The target is a JAB domain-containing protein from Runella.

Target sequence: MMIFKSKDGRSAVEVSQSIQKNIESYSAISGKNETGGILIGNYKWNQTLAVISEITGPPSDSKMGLTWFKRGIRGLKQLIEKSWIKGHYYIGEWHFHPYASPNPSRQDIQEMKNIATSKIYNCPEPILVIIGGCVDNFKLRVFVSLGKNQLIELYS

Starting binder sequence: DEDSERRARIILHQGLQPYYISLLDEEFEDEAELEKALAKAKKKFSESELKKFLKKYKDQGEEIKKFL

Predicted structure:
Amino acid sequence: MMIFKSKDGRSAVEVSQSIQKNIESYSAISGKNETGGILIGNYKWNQTLAVISEITGPPSDSKMGLTWFKRGIRGLKQLIEKSWIKGHYYIGEWHFHPYASPNPSRQDIQEMKNIATSKIYNCPEPILVIIGGCVDNFKLRVFVSLGKNQLIELYS
Amino acid sequence: DEDSERRARIILHQGLQPYYISLLDEEFEDEAELEKALAKAKKKFSESELKKFLKKYKDQGEEIKKFL
């Protein structure tokens, strides 16, 4: 169980061991290609802690290479609708940097800004989880997009 | 306060997710077409369904109404 927190304590993200293992499993299966998916969850502690309850692998219409990932959308509308009935919501994104540090690229930052301002997603503070490395040497970094187009890092 | 407004915004947006996510797989020629589609989706928005959702957050109901 990991809880990543902002320095001011106003934002936090919980990554359970089960969620971490799922992200690592998708990344291990992908090997040398980037991969990713969405994050589903809910908030606790008066909306100060985001709890990730589910992650996906790449939708079937995703495109990916050694250093890039473009998440597709197939099946996501239905998943988000079904999750909503259970009180779980779209809350963000994850992706894998094979054999590299989990550093957000300029494109990663721009994509989070696009999601945060999208009226379609209705997610004003989307979470970004980046996993880097390889089997037995994975590292996670967690970020949240806040107002004023800021992507801030959360620390465990 | 700012924290109360932030919480209300998060709650409201979560309540609205199923209404606009239907547009995820649509393509729009420009911003005018997107805004037209959003307005059409908003017409299907039910205040009755929103009220059911907001019962879970009744201590924040007044703050949430500011964003409707």
């Amino acid at each position: 169980m990991m809880i990543f927190k902002s320095k001011d304590g106003r934002s936090a993200v919980e990554v359970s061991q089960s969620i971490q293992k799922n992200i690592e499993s998708y990344s291990a299966i992908s090997g040398k290609n980037e991969t990713g998916g969405i994050l589903i969850g809910n908030y606790k502690w008066n909306q100060t802690l985001a709890v990730i309850s589910e992650i996906t692998g790449p939708p079937s219409d995703s495109k990916m290479g050694l250093t890039w990932f473009k998440r597709g959308i197939r099946g996501l509308k239905q998943l988000i609708e079904k999750s909503w009935i259970k009180g779980h919501y779209y809350i963000g994104e994850w992706h894998f940097h094979p054999y590299a540090s989990p550093n957000p690229s300029r494109q990663d930052i721009q994509e989070m800004k696009n999601i945060a301002t999208s009226k379609i997603y209705n997610c004003p503070e989307p979470i970004l989880v980046i996993i880097g490395g390889c089997v037995d040497n994975f590292k996670l970094r967690v970020f949240v997009s806040l107002g004023k187009n800021q992507l801030i890092e959360l620390y465990s | 306060d700012e924290d109360s407004e932030r919480r209300a915004r998060i709650i409201l947006h979560q309540g609205l997710q199923p209404y606009y996510i239907s547009l995820l797989d649509e393509e729009f020629e420009d911003e005018a077409e997107l805004e037209k589609a959003l307005a059409k989706a908003k017409k299907k928005f039910s205040e009755s369904e929103l009220k059911k959702f907001l019962k879970k957050y009744k201590d924040q109901g007044e703050e949430i109404k500011k964003f409707l």

All structures and outcomes here are computed rather than measured, with each effect drawn from comparing how modelled interfaces score.

## Design 1

What does Gln14Ile + Glu47Lys do to the binder?

Prediction: Predicted affinity increases, and this becomes the parent sequence. Ile14 keeps the backbone hydrogen bond to target Trp84 and the packing on Tyr89, and adds target Tyr43. Binder position 47 makes no steady contact, so the likelier cause is a nonpolar side chain meeting two aromatic rings.

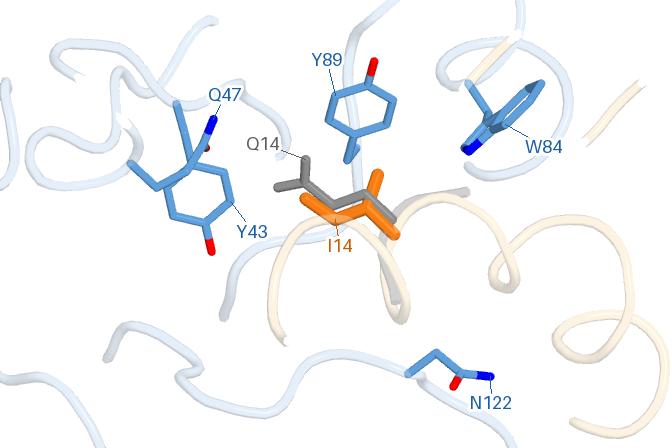
Gln14Ile near target Tyr43, Trp84 and Tyr89, with the old side chain gray, the new one orange and target residues blue. These views use one predicted model apiece and draw its polar contacts as dashes; only those that persist from model to model count as bonds in the text.

## Design 2

How does Gly15Met + Glu49His fare?

Prediction: It is inferior by the score and is dropped. Binder position 15 only grazes target Trp84 either way, and position 49 has no steady partner. Binder Ile21 loses target Glu81, but the contacts offer no clear explanation.

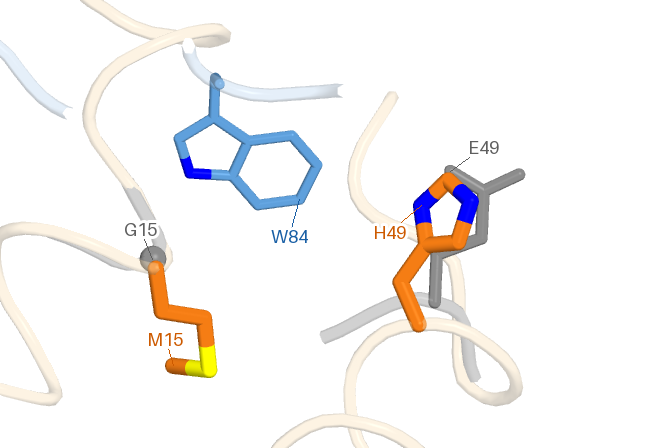
Gly15Met + Glu49His with target Trp84.

## Design 3

What follows from Pro18Tyr + Leu24Trp?

Prediction: Modelled affinity decreases, so the parent sequence stays. Tyr18 reaches target Ile85 as well as Trp84, while Trp24 trades target Ile73 for Leu76, Ile80 and Tyr90. The larger rings touch more of the target but may fit it less well.

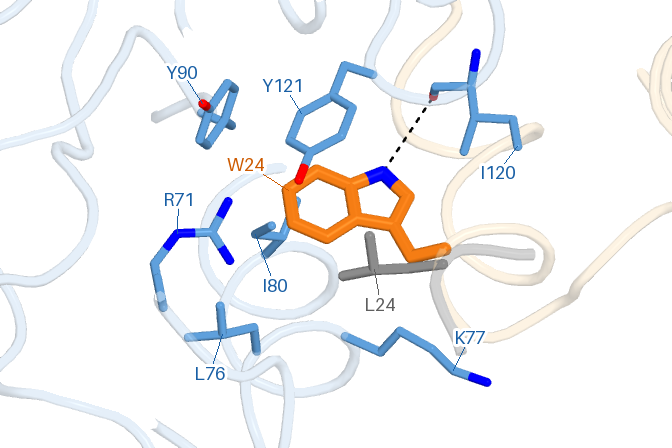
Leu24Trp among target Leu76, Ile80, Tyr90, Ile120 and Tyr121.

## Design 4

What is the effect of Asp3Glu + His13Phe + Ser22Gln + Glu49His?

Prediction: The design is superior by the score, and all four mutations carry forward. Where His13 met target Asn122 and Pro124, Phe13 also reaches Tyr43, Ile91 and Cys123, suggesting that nonpolar packing repays a lost hydrogen bond. Gln22 hydrogen-bonds to target Glu81, His49 rests on target Trp84, and Glu3 keeps the salt bridge to target Arg10. No single mutation can be credited.

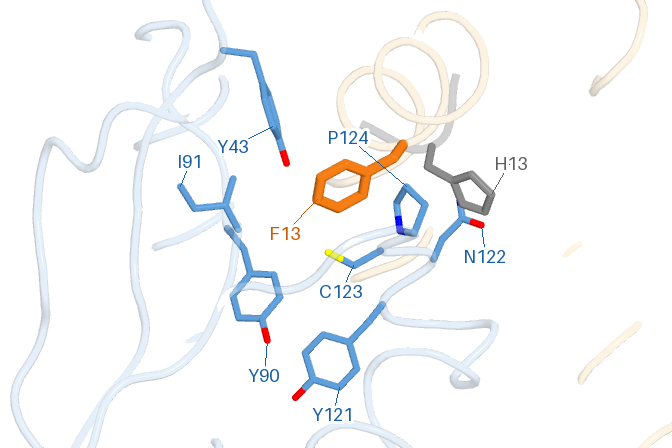
His13Phe beside target Tyr43, Ile91, Asn122, Cys123 and Pro124.

## Design 5

What happens with Ile10Ala + Ile11Phe + Gln17Ser + Leu24Val?

Prediction: Predicted affinity decreases sharply, and the set is discarded. The binder cannot be placed reliably, so its new contacts are unknown. Shorter side chains plausibly weaken the packing of Ile10 on target Tyr43, Gln17 on target Tyr90 and Leu24 on target Ile120.

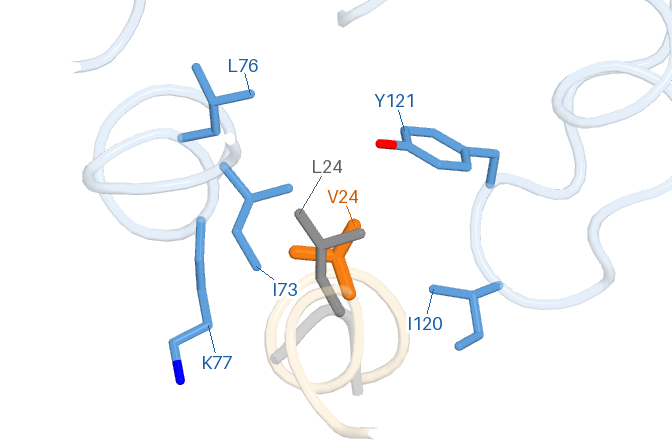
Leu24Val laid onto the parent's pose, near target Ile73, Ile120 and Tyr121.

## Design 6

How does Phe13Gln + Leu38Arg compare with the parent sequence?

Prediction: It is far inferior by the score and is not kept. Gln13 loses target Tyr43, Ile91 and Cys123. Arg38 adds a hydrogen bond to the backbone of target Lys119, apparently too little to offset the missing ring.

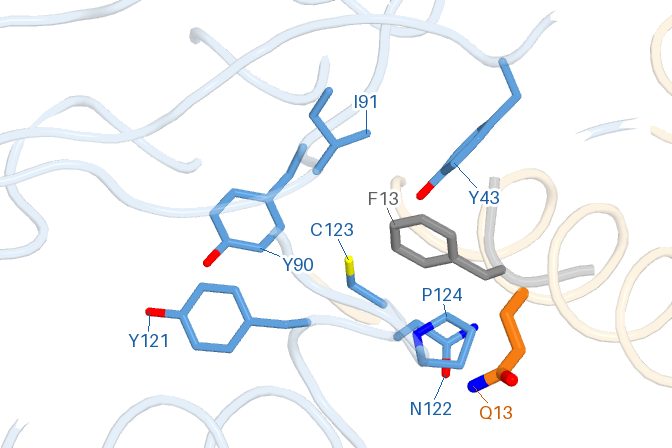
Phe13Gln with target Tyr43, Ile91, Asn122 and Pro124.

## Design 7

What about Glu2Tyr + Phe13Tyr?

Prediction: A large decrease in computed affinity leaves the parent sequence in place. Binder position 2 gives up only a faint touch on target Arg10. Tyr13, though aromatic, loses target Tyr43, Ile91 and Cys123, perhaps because its hydroxyl is hard to accommodate there.

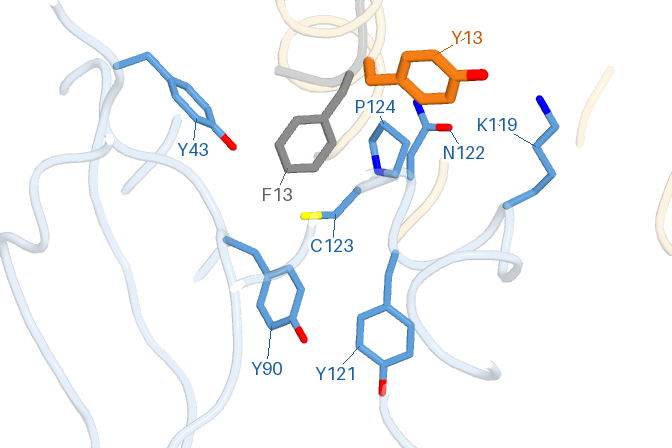
Phe13Tyr with target Tyr43, Asn122, Cys123 and Pro124.

## Design 8

Where does Gly15Met + Phe45Ala lead?

Prediction: Expected affinity increases, giving a new parent sequence. Met15, like glycine, merely brushes target Trp84, and binder position 45 has no steady partner, so contacts do not explain the gain. Replacing glycine can steady a helix, but Gly15Met was also in the inferior design 2, so any benefit would depend on context.

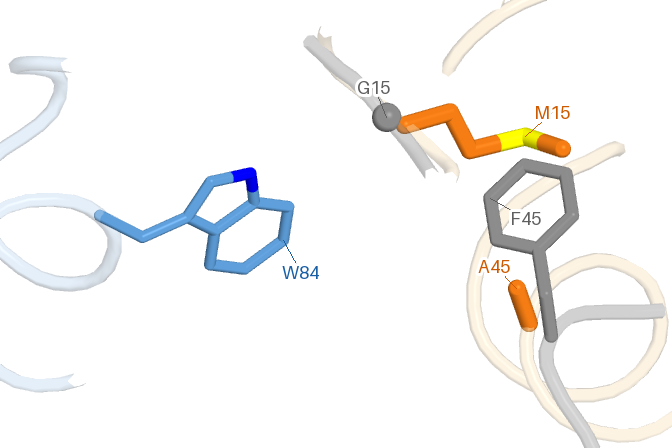
Gly15Met + Phe45Ala with target Trp84.

## Design 9

What does Ile11Leu + Ile14Lys change?

Prediction: By the score the pair is inferior, and it is set aside. Leu11 sits more firmly against target Gln47. Lys14 keeps isoleucine's partners and adds hydrogen bonds to target Asn42 and Gln47, but binder Arg6 loses its bond to that glutamine's backbone. A charge may be costly in this aromatic patch.

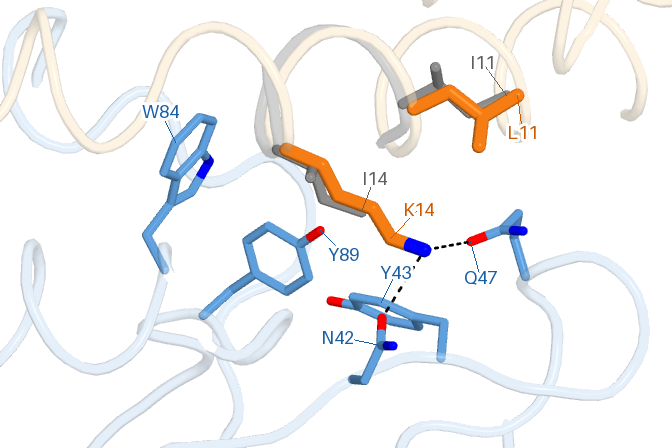
Ile11Leu + Ile14Lys near target Asn42, Tyr43, Gln47 and Tyr89.

## Design 10

And Ile11Leu + Phe53Leu?

Prediction: Modelled affinity decreases greatly, and neither mutation is kept. Leu11 again meets target Gln47, but Leu53 loses phenylalanine's contact with target Trp84, and binder Ile14 slips off target Tyr43. Losing the contact between aromatic rings is a plausible cause.

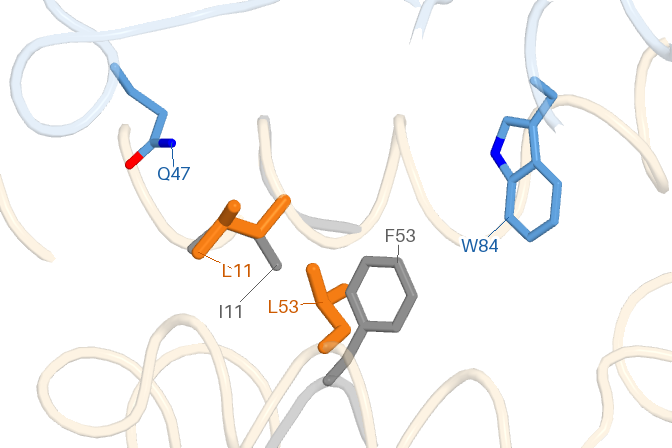
Ile11Leu + Phe53Leu with target Gln47 and Trp84.

## Design 11

What comes of Gln22Ser + Glu27Asp?

Prediction: Predicted affinity is essentially unchanged, and the parent sequence stands. In this parent Gln22 only skims target Lys77 and Glu81, as does Ser22. Binder loop position 27 has no steady contact with either side chain, so both sites look peripheral.

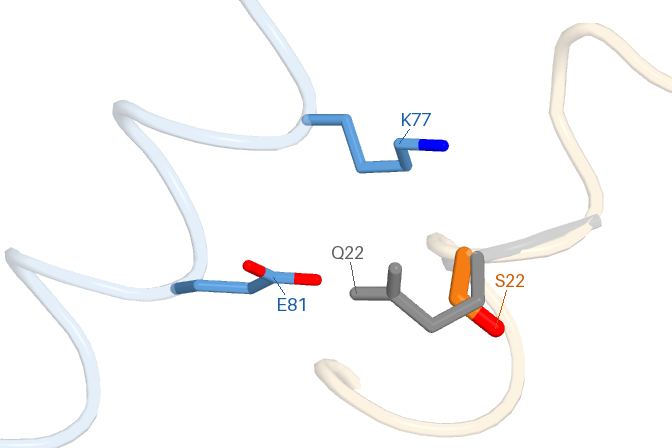
Gln22Ser near target Lys77 and Glu81.

## Design 12

How does Glu3Ile + Arg9Gln + Pro18Ser + Phe28Leu perform?

Prediction: It proves inferior by the score and is dropped. Ile3 loses light contacts with target Arg10 and Thr48, and Leu28 with target Ile120. Gln9 still grazes target Pro124, and Ser18 still lies against target Trp84, though a polar serine may suit that ring less than proline does.

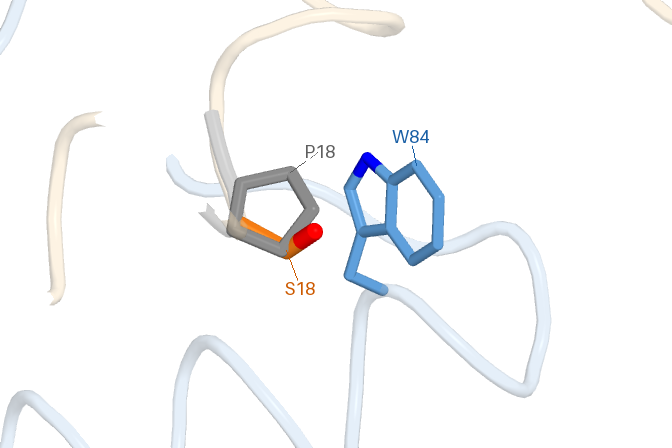
Pro18Ser beside target Trp84.

## Design 13

What results from Phe13Val + Leu23Met?

Prediction: Computed affinity decreases steeply, so the parent sequence remains. Met23 keeps leucine's contact with target Ile120. Val13 loses target Cys123, and binder Ile14 loses target Tyr43. Being nonpolar seems insufficient at position 13, as valine is short and also less suited to a helix.

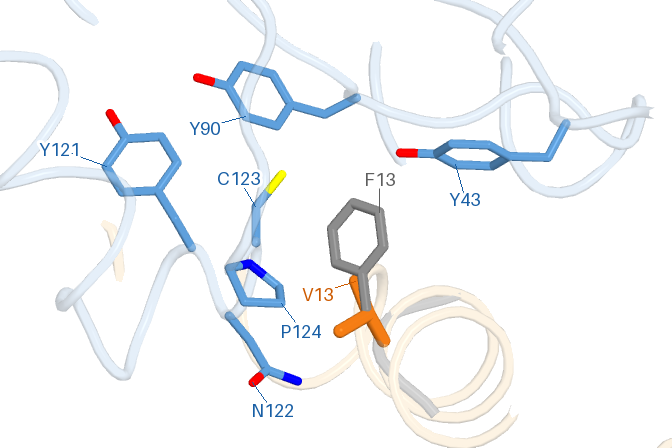
Phe13Val with target Tyr43, Asn122, Cys123 and Pro124.

## Design 14

How does the binder respond to Pro18Ser + Glu31Lys?

Prediction: The result is far inferior by the score and is discarded. Ser18 stays on target Trp84, but the salt bridge from Glu31 to target Lys119 disappears. Reversing that charge probably hurts, although the serine may share the blame.

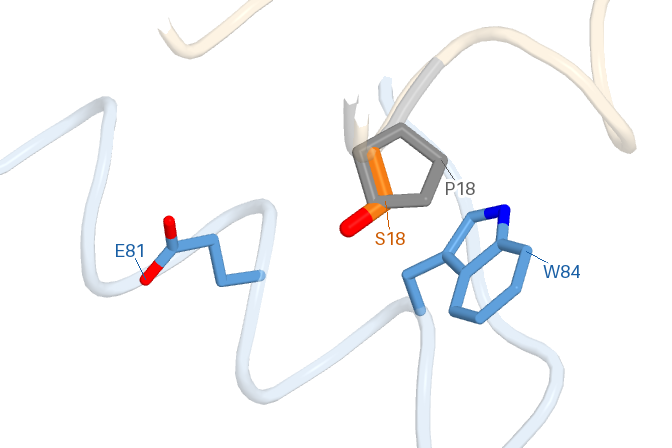
Pro18Ser near target Glu81 and Trp84.

## Design 15

What does Leu16Asp + Glu31Ile bring?

Prediction: Expected affinity decreases heavily, and the pair is rejected. No reliable bound arrangement emerges. Isoleucine cannot replace the Glu31 salt bridge to target Lys119. Leu16 hardly touched target Asn122, so a charge there might instead disturb the binder's own fold.

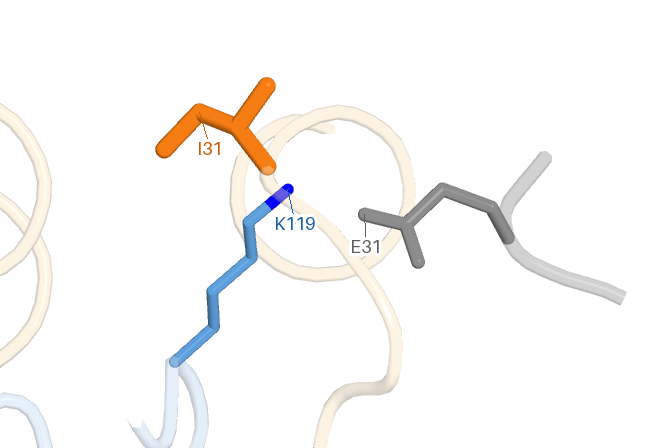
Glu31Ile laid onto the parent's pose, with target Lys119.

## Design 16

What happens after Glu3Asn + Phe28Val?

Prediction: This design scores as far inferior and goes no further. Binder position 3 loses its faint contact with target Arg10 and Thr48, and position 28 with target Ile120. Such small changes do not explain so large a drop.

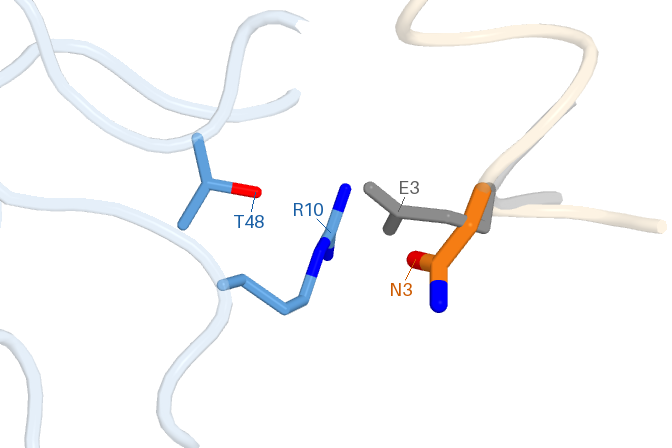
Glu3Asn with target Arg10 and Thr48.

## Design 17

How does Ile10Phe + Phe13Asn + Tyr20Ser + Tyr57Asn turn out?

Prediction: There is a large decrease in predicted affinity, and nothing carries forward. Phe10 adds target Pro124 and Glu125, and Ser20 gains hydrogen bonds to target Ile120 and Asn122. However, Asn13 loses target Cys123, and Asn57 a light touch on target Gln47. Removing Phe13 is again a suspect, though it is not isolated.

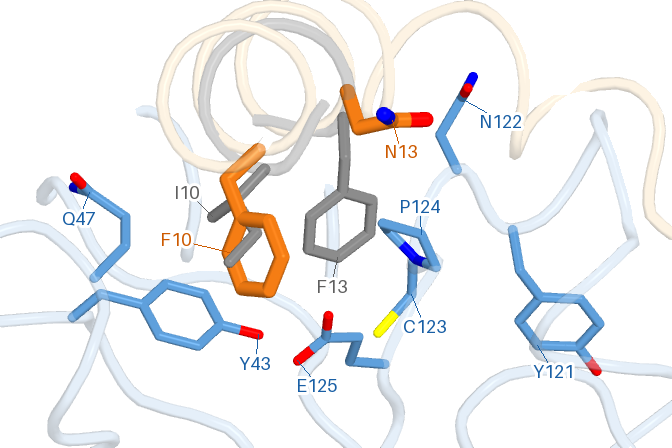
Ile10Phe + Phe13Asn near target Tyr43, Gln47, Cys123, Pro124 and Glu125.

## Design 18

What is the outcome of Ile14Gln + Gln22Ser?

Prediction: It is far inferior by the score, so the parent sequence holds. Gln14 retains target Trp84 and Tyr89 but loses Tyr43, while the Ser22 backbone bonds to target Lys77. Since Gln22Ser was tolerated in design 11, the loss of isoleucine's packing is the likely cause.

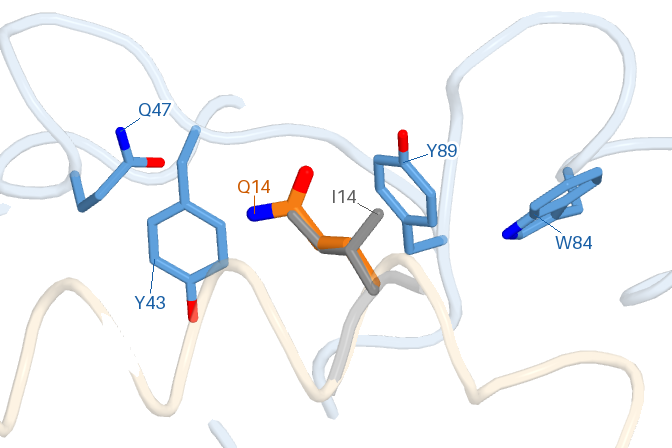
Ile14Gln with target Tyr43, Trp84 and Tyr89.

## Design 19

What does Arg6Lys + Asp25Glu + Leu38Val + Tyr57Phe do?

Prediction: Modelled affinity decreases, and the set is not adopted. Lys6 keeps the salt bridge to target Glu125 but swaps a hydrogen bond to target Gln47 for one to Ser11. Glu25 keeps the salt bridge to target Lys77 without the packing, Val38 scarcely reaches target Lys119, and Phe57 still brushes target Gln47. Small losses may add up.

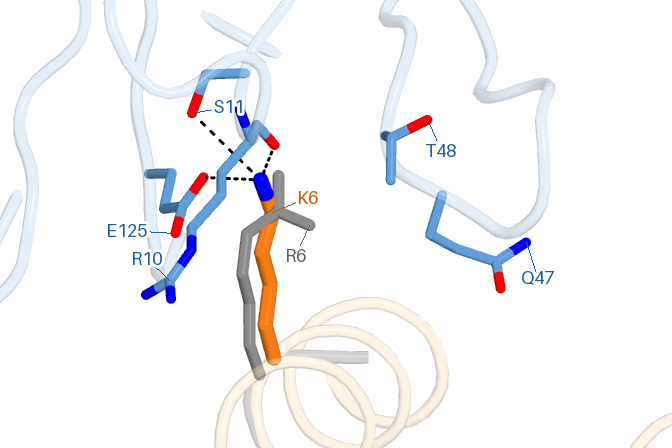
Arg6Lys among target Arg10, Ser11, Gln47 and Glu125.

## What do the predictions favor?

Design 8 is the best overall, far superior to the start by the score, with a confidently modelled interface. It carries Asp3Glu + His13Phe + Gln14Ile + Gly15Met + Ser22Gln + Phe45Ala + Glu47Lys + Glu49His.

Final binder sequence: DEESERRARIILFIMLQPYYIQLLDEEFEDEAELEKALAKAKKKASKSHLKKFLKKYKDQGEEIKKFL

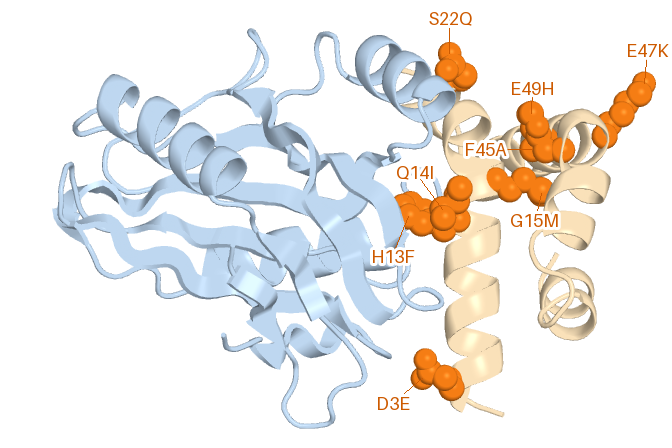
The final complex, with the target pale blue, the binder pale orange and side chains that differ from the start as orange spheres.

The predictions favor a nonpolar center on the binder's first helix: phenylalanine at 13 against target Asn122, Cys123 and Pro124, and isoleucine at 14 against target Tyr43 and Tyr89. On evidence from combined mutations, they also favor keeping binder Ile10, Gln17 and Leu24, along with Pro18 and an aromatic Phe53 against target Trp84.

Around this center they favor complementary charges: binder Arg6 with target Glu125, binder Asp25 with target Lys77, and binder Glu31 and Glu35 with target Lys119.

They disfavor designs with polar or smaller residues at binder position 13, glutamine or lysine at 14, bulky rings at 18 and 24 together, no acid at 31, or Glu3 and Phe28 replaced together. Extra contacts or hydrogen bonds alone do not ensure higher predicted affinity.